# Mutating a minibinder against a mannitol phosphotransferase component

The target was the mannitol-specific phosphotransferase enzyme IIA component from Microbacteriaceae.

Target sequence: MAPTLDELGRLLPDAGIAFDLDFDDRNGVIRHVGGMLVARGSVEASYIAEMLDRERAVSTYVGHGIAMPHGTLGAKDEVLAEGLAFVRLAHPVDWGGESVSVVIGIAARGRRYIALLSQLAAALLDGGRAEALLSAATPSEVRSLLAG

Starting binder: RRRRRRRKFRRLVRKTRRAIKRVEELFELSEDDDDDFFVVFFSFSRLQSLYFLLKSLLKKVKGDEELRKKIKRLMRIFTFLLYALLEFYEEAKR

Computed backbone of the complex, before any changes:
């Protein structure tokens, strides 16, 4: 159901995990997280605009102060490899009326689009695990909390 | 009454985990675009049914603010997934 630790080692390496970053608004957060996906080679730079468009349509807020921005499915050609980016914010950011402290950017396409979104959503069904992400101190802890 | 409603919520959480796992299993078995379309349609219908059961439960729960928060959080996850499935469906029609 949730991703395995092995999958997360590939999808979310230490370089894709950042703590205590600070932003004025959600678009700044989305651009940064999208930039992390670009830097790892998962998406082309134009994917960032798709992530902003996707958030505008229906917010990717999933509760517990967590949002999971990703591009529209129409942006599949911008996805070169699936990948994740994790940011914990130093201060909560307004996210369409919700307060967000953890942002997980997602690069995926095709069947993996639904599968990966579903796997991450399932991991966050555990409220204790979701809340622990707000205080995770290391990349290994982040991966362990997201793993099945 | 409070105990009964908390038990019903826990049952809905278990059904939700199974429904999400079933989405993953069905996509693993899917061999072509027609199969994908049916997986999406079936998955959407199942998740939508569970969403409405949660919404109905939320209307009945009063005074138990912790349970109400848990129900609302689960409903957020459904909104996230239902939209993803709808997007897949619309893209598949092209």
């Amino acid at each position: 159901m949730a991703p395995t630790l092995d999958e997360l080692g590939r999808l979310l390496p230490d370089a894709g995990i950042a703590f205590d970053l600070d932003f004025d608004d959600r678009n700044g957060v989305i651009r940064h997280v999208g930039g992390m996906l670009v830097a790892r080679g998962s998406v082309e730079a134009s994917y960032i605009a798709e992530m902003l468009d996707r958030e505008r349509a229906v917010s990717t807020y999933v509760g517990h102060g967590i949002a999971m921005p990703h591009g529209t499915l129409g942006a599949k050609d911008e996805v070169l490899a699936e990948g994740l980016a994790f940011v914990r914010l130093a201060h909560p950011v307004d996210w369409g009326g919700e307060s967000v402290s953890v942002v997980i950017g997602i690069a995926a396409r095709g069947r993996r689009y639904i599968a990966l979104l579903s796997q991450l959503a399932a991991a966050l069904l555990d409220g204790g695990r979701a809340e622990a992400l707000l205080s995770a101190a290391t990349p290994s802890e982040v991966r362990s909390l997201l793993a099945g | 009454r409070r105990r009964r409603r908390r038990r019903k919520f826990r049952r809905l959480v278990r059904k939700t985990r199974r429904a999400i796992k079933r989405v993953e299993e069905l996509f693993e078995l899917s061999e072509d675009d027609d199969d994908d379309f049916f997986v999406v349609f079936f998955s959407f219908s199942r998740l939508q049914s569970l969403y409405f059961l949660l919404k109905s439960l939320l209307k009945k729960v009063k005074g138990d603010e912790e349970l109400r928060k848990k129900i609302k959080r689960l409903m957020r996850i459904f909104t996230f997934l239902l939209y993803a499935l709808l997007e897949f469906y619309e893209e598949a029609k092209r």

Every structure here was predicted, and every verdict on binding was computed from those models rather than measured.

## 1. K15R, S30N and A84G

The binder's K15 had no lasting contact with the target, S30 made a backbone hydrogen bond to target R111, and A84 grazed target Y113, I114 and L117. With all three mutated, computed binding went down, so the starting design stayed.

R15 remained uninvolved and N30 kept the hydrogen bond, but G84 lost touch with L117. Glycine may have loosened the helix, though its effect was not isolated.

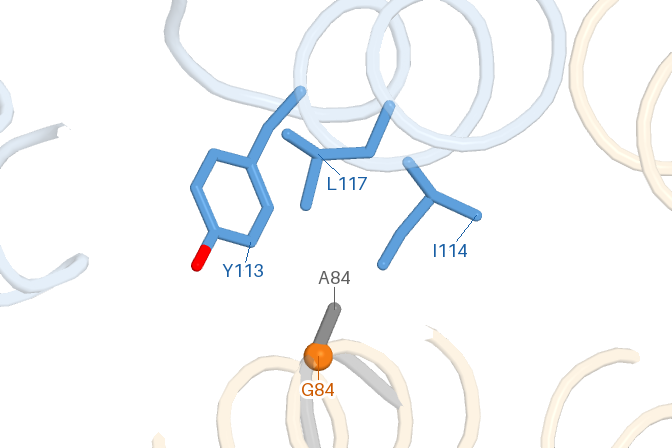
A84G beside target Y113, I114 and L117, with the old side chain in gray, the new one in orange and target residues in blue. These views use one predicted model apiece and draw its polar contacts as dashes; the description keeps to bonds found in a majority of the models.

## 2. R17I, I20F and E87K

Binder R17 lay against target M1 and L125, and I20 against S118 and A122. Binder E87 formed a salt bridge with target R54 and hydrogen bonds to Y113 and the L73 backbone. The triple mutant was far inferior by the score and was dropped.

It could not be placed reliably on the target. Lysine facing R54 and extra bulk at position 20 were both plausible causes.

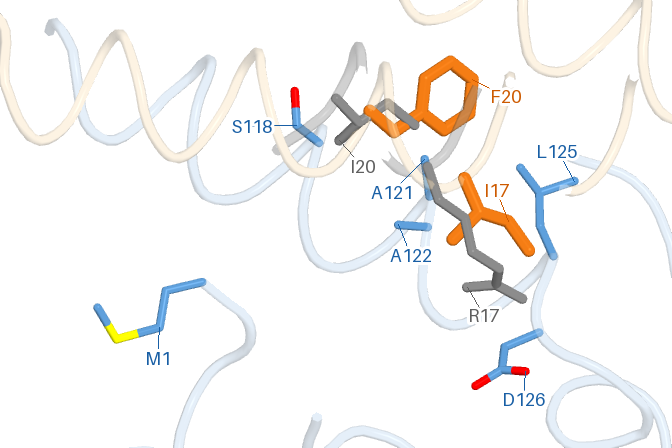
I20F and R17I near target M1, S118, A122 and L125.

## 3. A84E

This time the binder's A84, in light contact with target Y113, I114 and L117, changed alone. The modelled interface deteriorated sharply.

Yet E84 gained a salt bridge with target R54 and hydrogen bonds to H70 and Y113, so the new contacts did not explain the rejection. Burying a charge close to the binder's own E87 may have cost more than those bonds repaid.

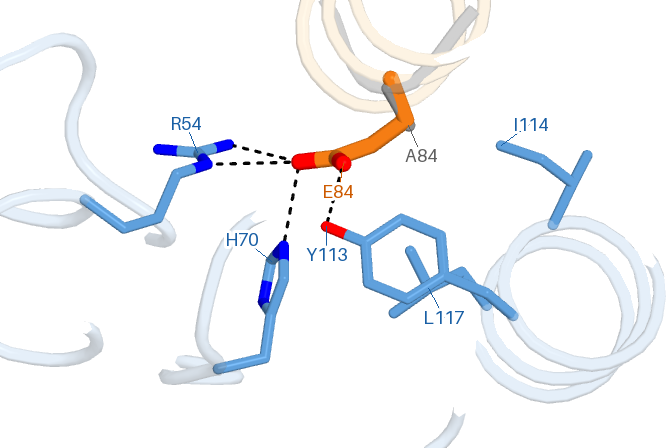
A84E with target R54, H70, Y113 and L117.

## 4. L81F

Binder L81 rested against S118 and A121 on a target helix. Phenylalanine in its place was predicted to be very harmful, and leucine stayed.

No trustworthy binding arrangement emerged. Such small target residues let the helices approach closely, probably leaving too little room for a rigid ring.

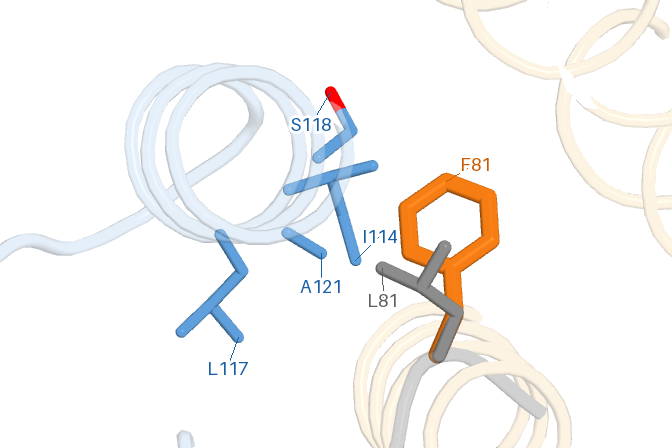
L81F facing target L117, S118 and A121.

## 5. E87A

Alanine replaced the binder's E87, which bonded to target R54, Y113 and the L73 backbone and also touched T72. This design underperformed badly in silico and was discarded.

A87 only brushed L73 and Y113. A methyl group cannot accept hydrogen bonds, so the mutation likely removed an important polar anchor.

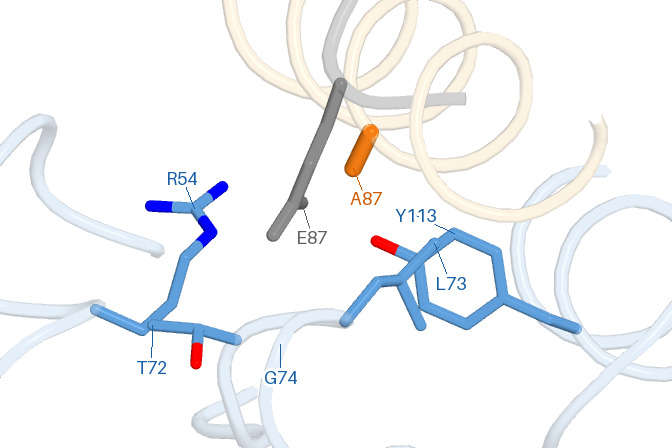
E87A near target R54, T72, L73 and Y113.

## 6. R73N

The binder's R73 touched and hydrogen-bonded to H64 in a target loop. With asparagine there, computed binding went up, making this the best design so far.

N73 bonded to both the side chain and backbone of H64 and also met G63. Nearby, binder I77 gained contact with target L124. A short amide, able to donate and accept hydrogen bonds, seemed to suit this loop better than a long, flexible arginine.

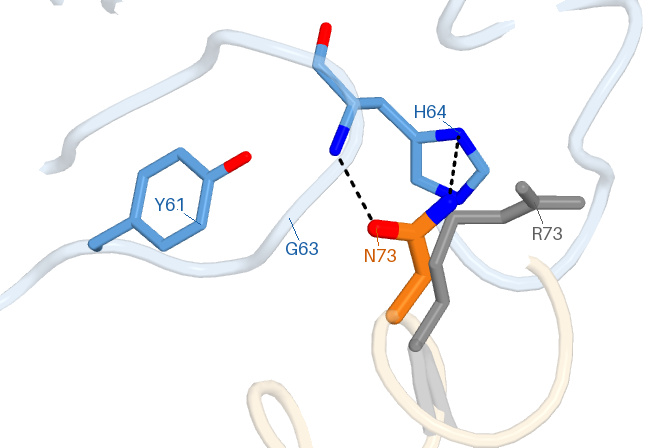
R73N beside target Y61, G63 and H64.

## 7. I77V

Binder I77, now nestled against target L124 and L125, was shortened by one carbon. The result was inferior by the score, so the R73N design remained the reference.

V77 kept L125 but no longer reached L124, and binder I20 lost its contact with L125. Isoleucine's extra carbon apparently helped fill this hydrophobic patch.

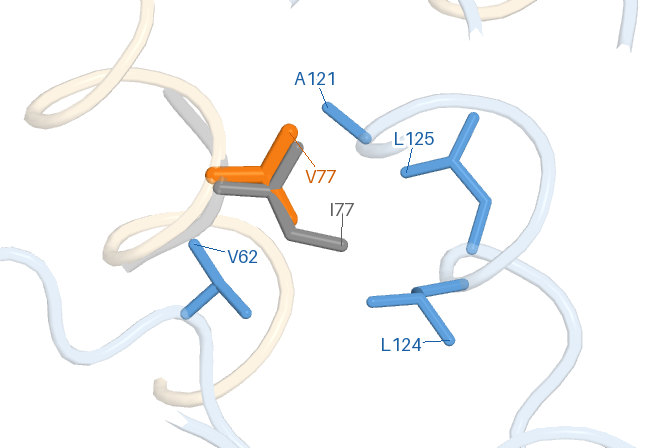
I77V with target V62, A121, L124 and L125.

## 8. R17N, I20N and F88V

On the binder, R17 touched target L125, I20 touched S118, A122 and L125, and F88 lay against L73, R111 and I114. Mutating them together sent computed binding steeply down, and none of the changes was kept.

The prediction gave no dependable placement. Stripping nonpolar surface from separate parts of the interface may have been too much, but no single mutation could be blamed.

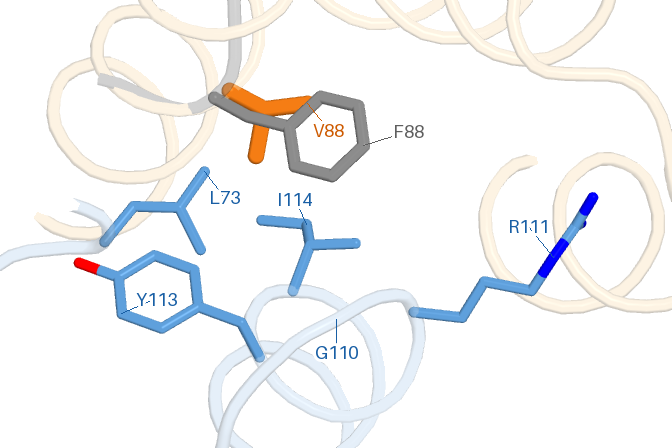
F88V near target L73, R111 and I114.

## 9. L85I

The binder's L85 leaned on target I114. Swapping it for its isomer was predicted to be harmless but no real help, and L85 was retained.

I85 made the same contact, suggesting that either branching pattern could cover I114.

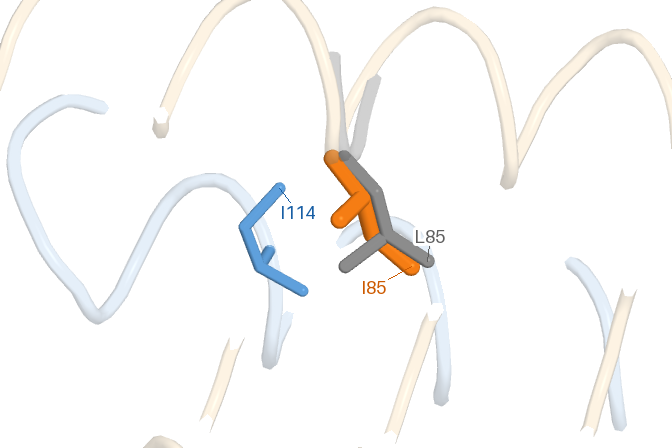
L85I against target I114.

## 10. L85F, E87L and F88L

Binder L85 contacted target I114, E87 bonded to R54, L73 and Y113, and F88 touched L73, R111 and I114. The combination was far inferior by the score and went no further.

F85 still met I114, but L87 offered only nonpolar contact with L73, and L88 fell short of R111. Given the E87A result, losing the polar bonds at 87 could have accounted for much of the drop.

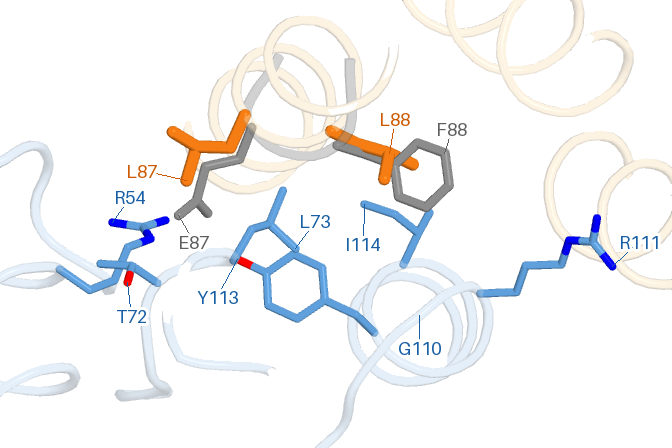
E87L and F88L with target R54, L73, R111, Y113 and I114.

## 11. F27W

Binder F27 sat against target R111 and I114. Enlarging it to tryptophan left computed binding essentially level, and the mutation was not adopted.

W27 kept both contacts and added a backbone hydrogen bond to R111. There appeared to be room for a larger ring, but little reward for it.

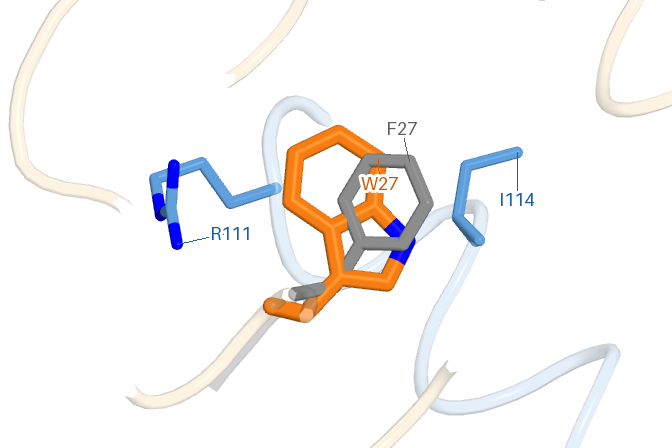
F27W beside target R111 and I114.

## 12. F88R

Arginine replaced the binder's F88, whose ring met target L73, R111 and I114. The design performed about equally in silico, so phenylalanine stayed.

R88 still touched L73 and I114, although its positive charge came close to that of R111. Its long hydrocarbon stem may have stood in for the ring well enough to offset any repulsion.

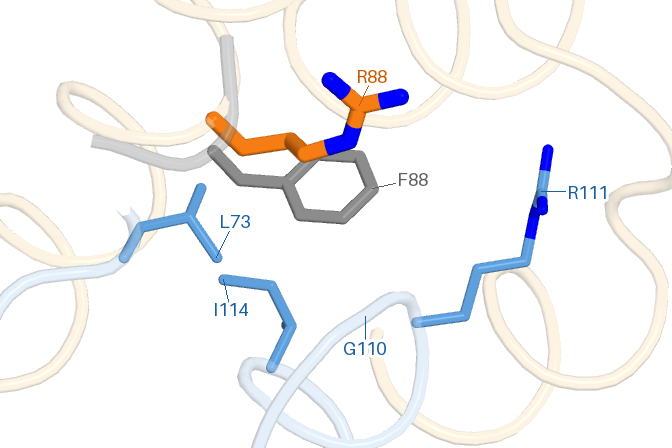
F88R among target L73, R111 and I114.

## 13. E87D

Binder E87, with its salt bridge to target R54 and hydrogen bonds to Y113 and the L73 backbone, was shortened to aspartate. The modelled interface improved, and E87D joined R73N in the best design so far.

D87 gave up the salt bridge, kept both hydrogen bonds and fitted against T72, L73 and Y113. Together with the alanine and leucine results, this suggested that the hydrogen bonds mattered more than the pairing with R54, and that a shorter acid made them more snugly.

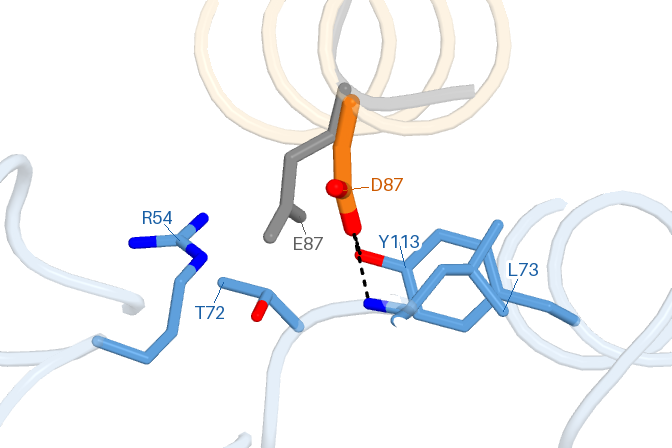
E87D with target R54, T72, L73 and Y113.

## 14. E24K, S30N and R76H

Binder E24 hydrogen-bonded to the backbone at target M1 and Q119, while S30 only skimmed R111. Binder R76 lay along target Y61 and V62 and formed a salt bridge with E98. The triple mutant outperformed the best design so far in silico and replaced it.

K24 touched M1, A115 and Q119, and N30 stayed marginal. H76 lost the salt bridge but contacted Y61, V62 and G63. Elsewhere, binder E28 gained a salt bridge with target R112, and binder L26 a backbone hydrogen bond to R111. The binder's first helix may have seated better, but credit could not be divided among the mutations.

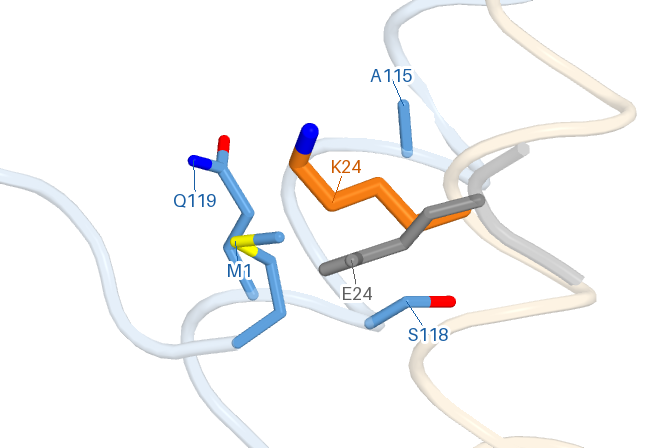
E24K near target M1, A115, S118 and Q119.

## 15. F80W, L81Y and A84Y

The binder's F80 was surrounded by target T60, V62, M68, H70 and L117. Binder L81 met target L117 and A121, and A84 met Y113. Enlarging all three was predicted to be severely harmful, and the changes were rejected.

No convincing complex was modelled. Overcrowding was the likely cause, in keeping with the earlier result for L81F alone.

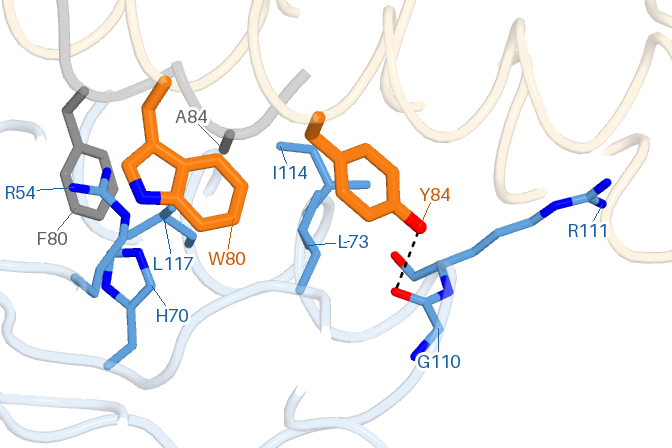
F80W and A84Y near target R54, H70, I114 and L117.

## 16. F88L

Binder F88, still touching target L73, R111 and I114, became leucine with no other change. Computed binding fell, and F88 was kept.

L88 held on to L73 and I114 but not R111, which also lost its contacts with binder L26 and F27. Since arginine had been tolerated at 88 in an earlier design, reach may have mattered more here than aromaticity.

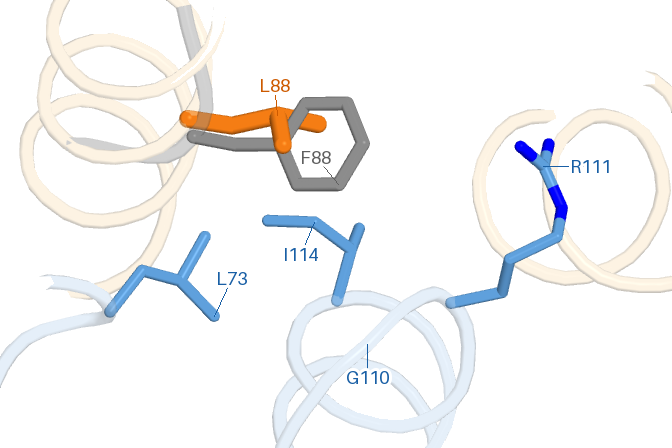
F88L with target L73, R111 and I114.

## 17. V23I, F27M and F88L

Binder V23 lightly touched target I114 and S118, F27 lay against R111 and I114, and F88 met those two and L73. This set underperformed in silico, leaving design 14 in place.

I23 and M27 made much the same contacts as their predecessors, while L88 again missed R111. F88L alone had been predicted to be harmful, and its companions did not rescue it.

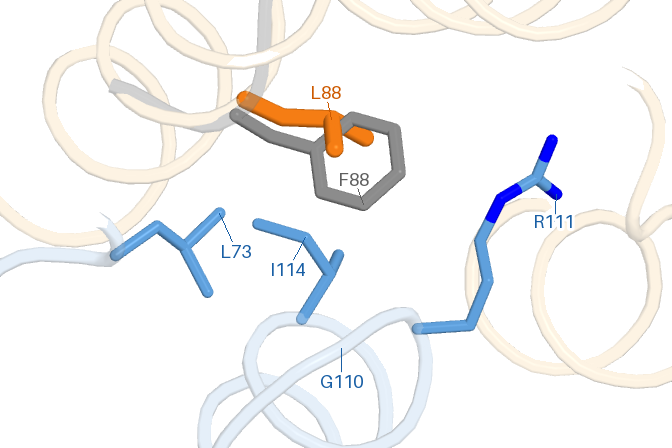
F88L, as modelled in this design, beside target L73, R111 and I114.

## 18. E31S, F88L and K93M

The binder's E31 grazed target R111, F88 contacted L73, R111 and I114, and K93 had no consistent partner on the target. With these mutations, the modelled interface deteriorated, and they were not carried forward.

S31 remained peripheral and M93 found no partner. Binder L88 and F27 both lacked contact with R111, as in design 16, making F88L the likeliest cause.

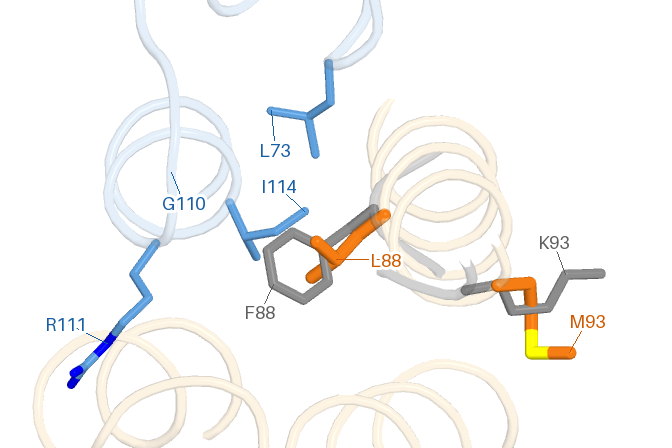
F88L and K93M, with target L73, R111 and I114.

## What the predictions favor

Design 14 was the best overall, carrying E24K, S30N, R73N, R76H and E87D. It was far superior to the start by the score, and its interface was predicted with confidence.

Final binder: RRRRRRRKFRRLVRKTRRAIKRVKELFELNEDDDDDFFVVFFSFSRLQSLYFLLKSLLKKVKGDEELRKKIKNLMHIFTFLLYALLDFYEEAKR

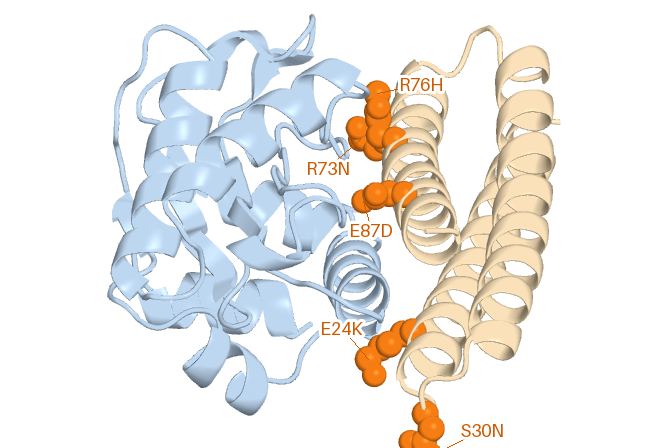
The final complex, with the target in pale blue, the binder in pale orange and side chains that differ from the start as orange spheres.

The predictions favored short polar side chains against the target's loops: binder N73 bonding to target H64, and binder D87 bonding to target Y113 and the L73 backbone. Salt bridges to target R54 and E98 were dispensable.

Between those anchors, the models favored closely fitted nonpolar residues. Binder I77 covered target L124 and L125, F80 filled the site around V62, M68 and H70, L81 met L117 and A121, and a small A84 sat against Y113. Binder I20 also contacted target L125, although neither it nor F80 was mutated alone. Around target I114, the binder tolerated leucine or isoleucine at 85, phenylalanine or tryptophan at 27, and a long side chain, phenylalanine or arginine, at 88.

The changes to avoid, by these predictions, were an aromatic ring at binder position 81, glutamate at 84, smaller aliphatic side chains at 77 or 88, and anything at 87 that gave up its hydrogen bonds.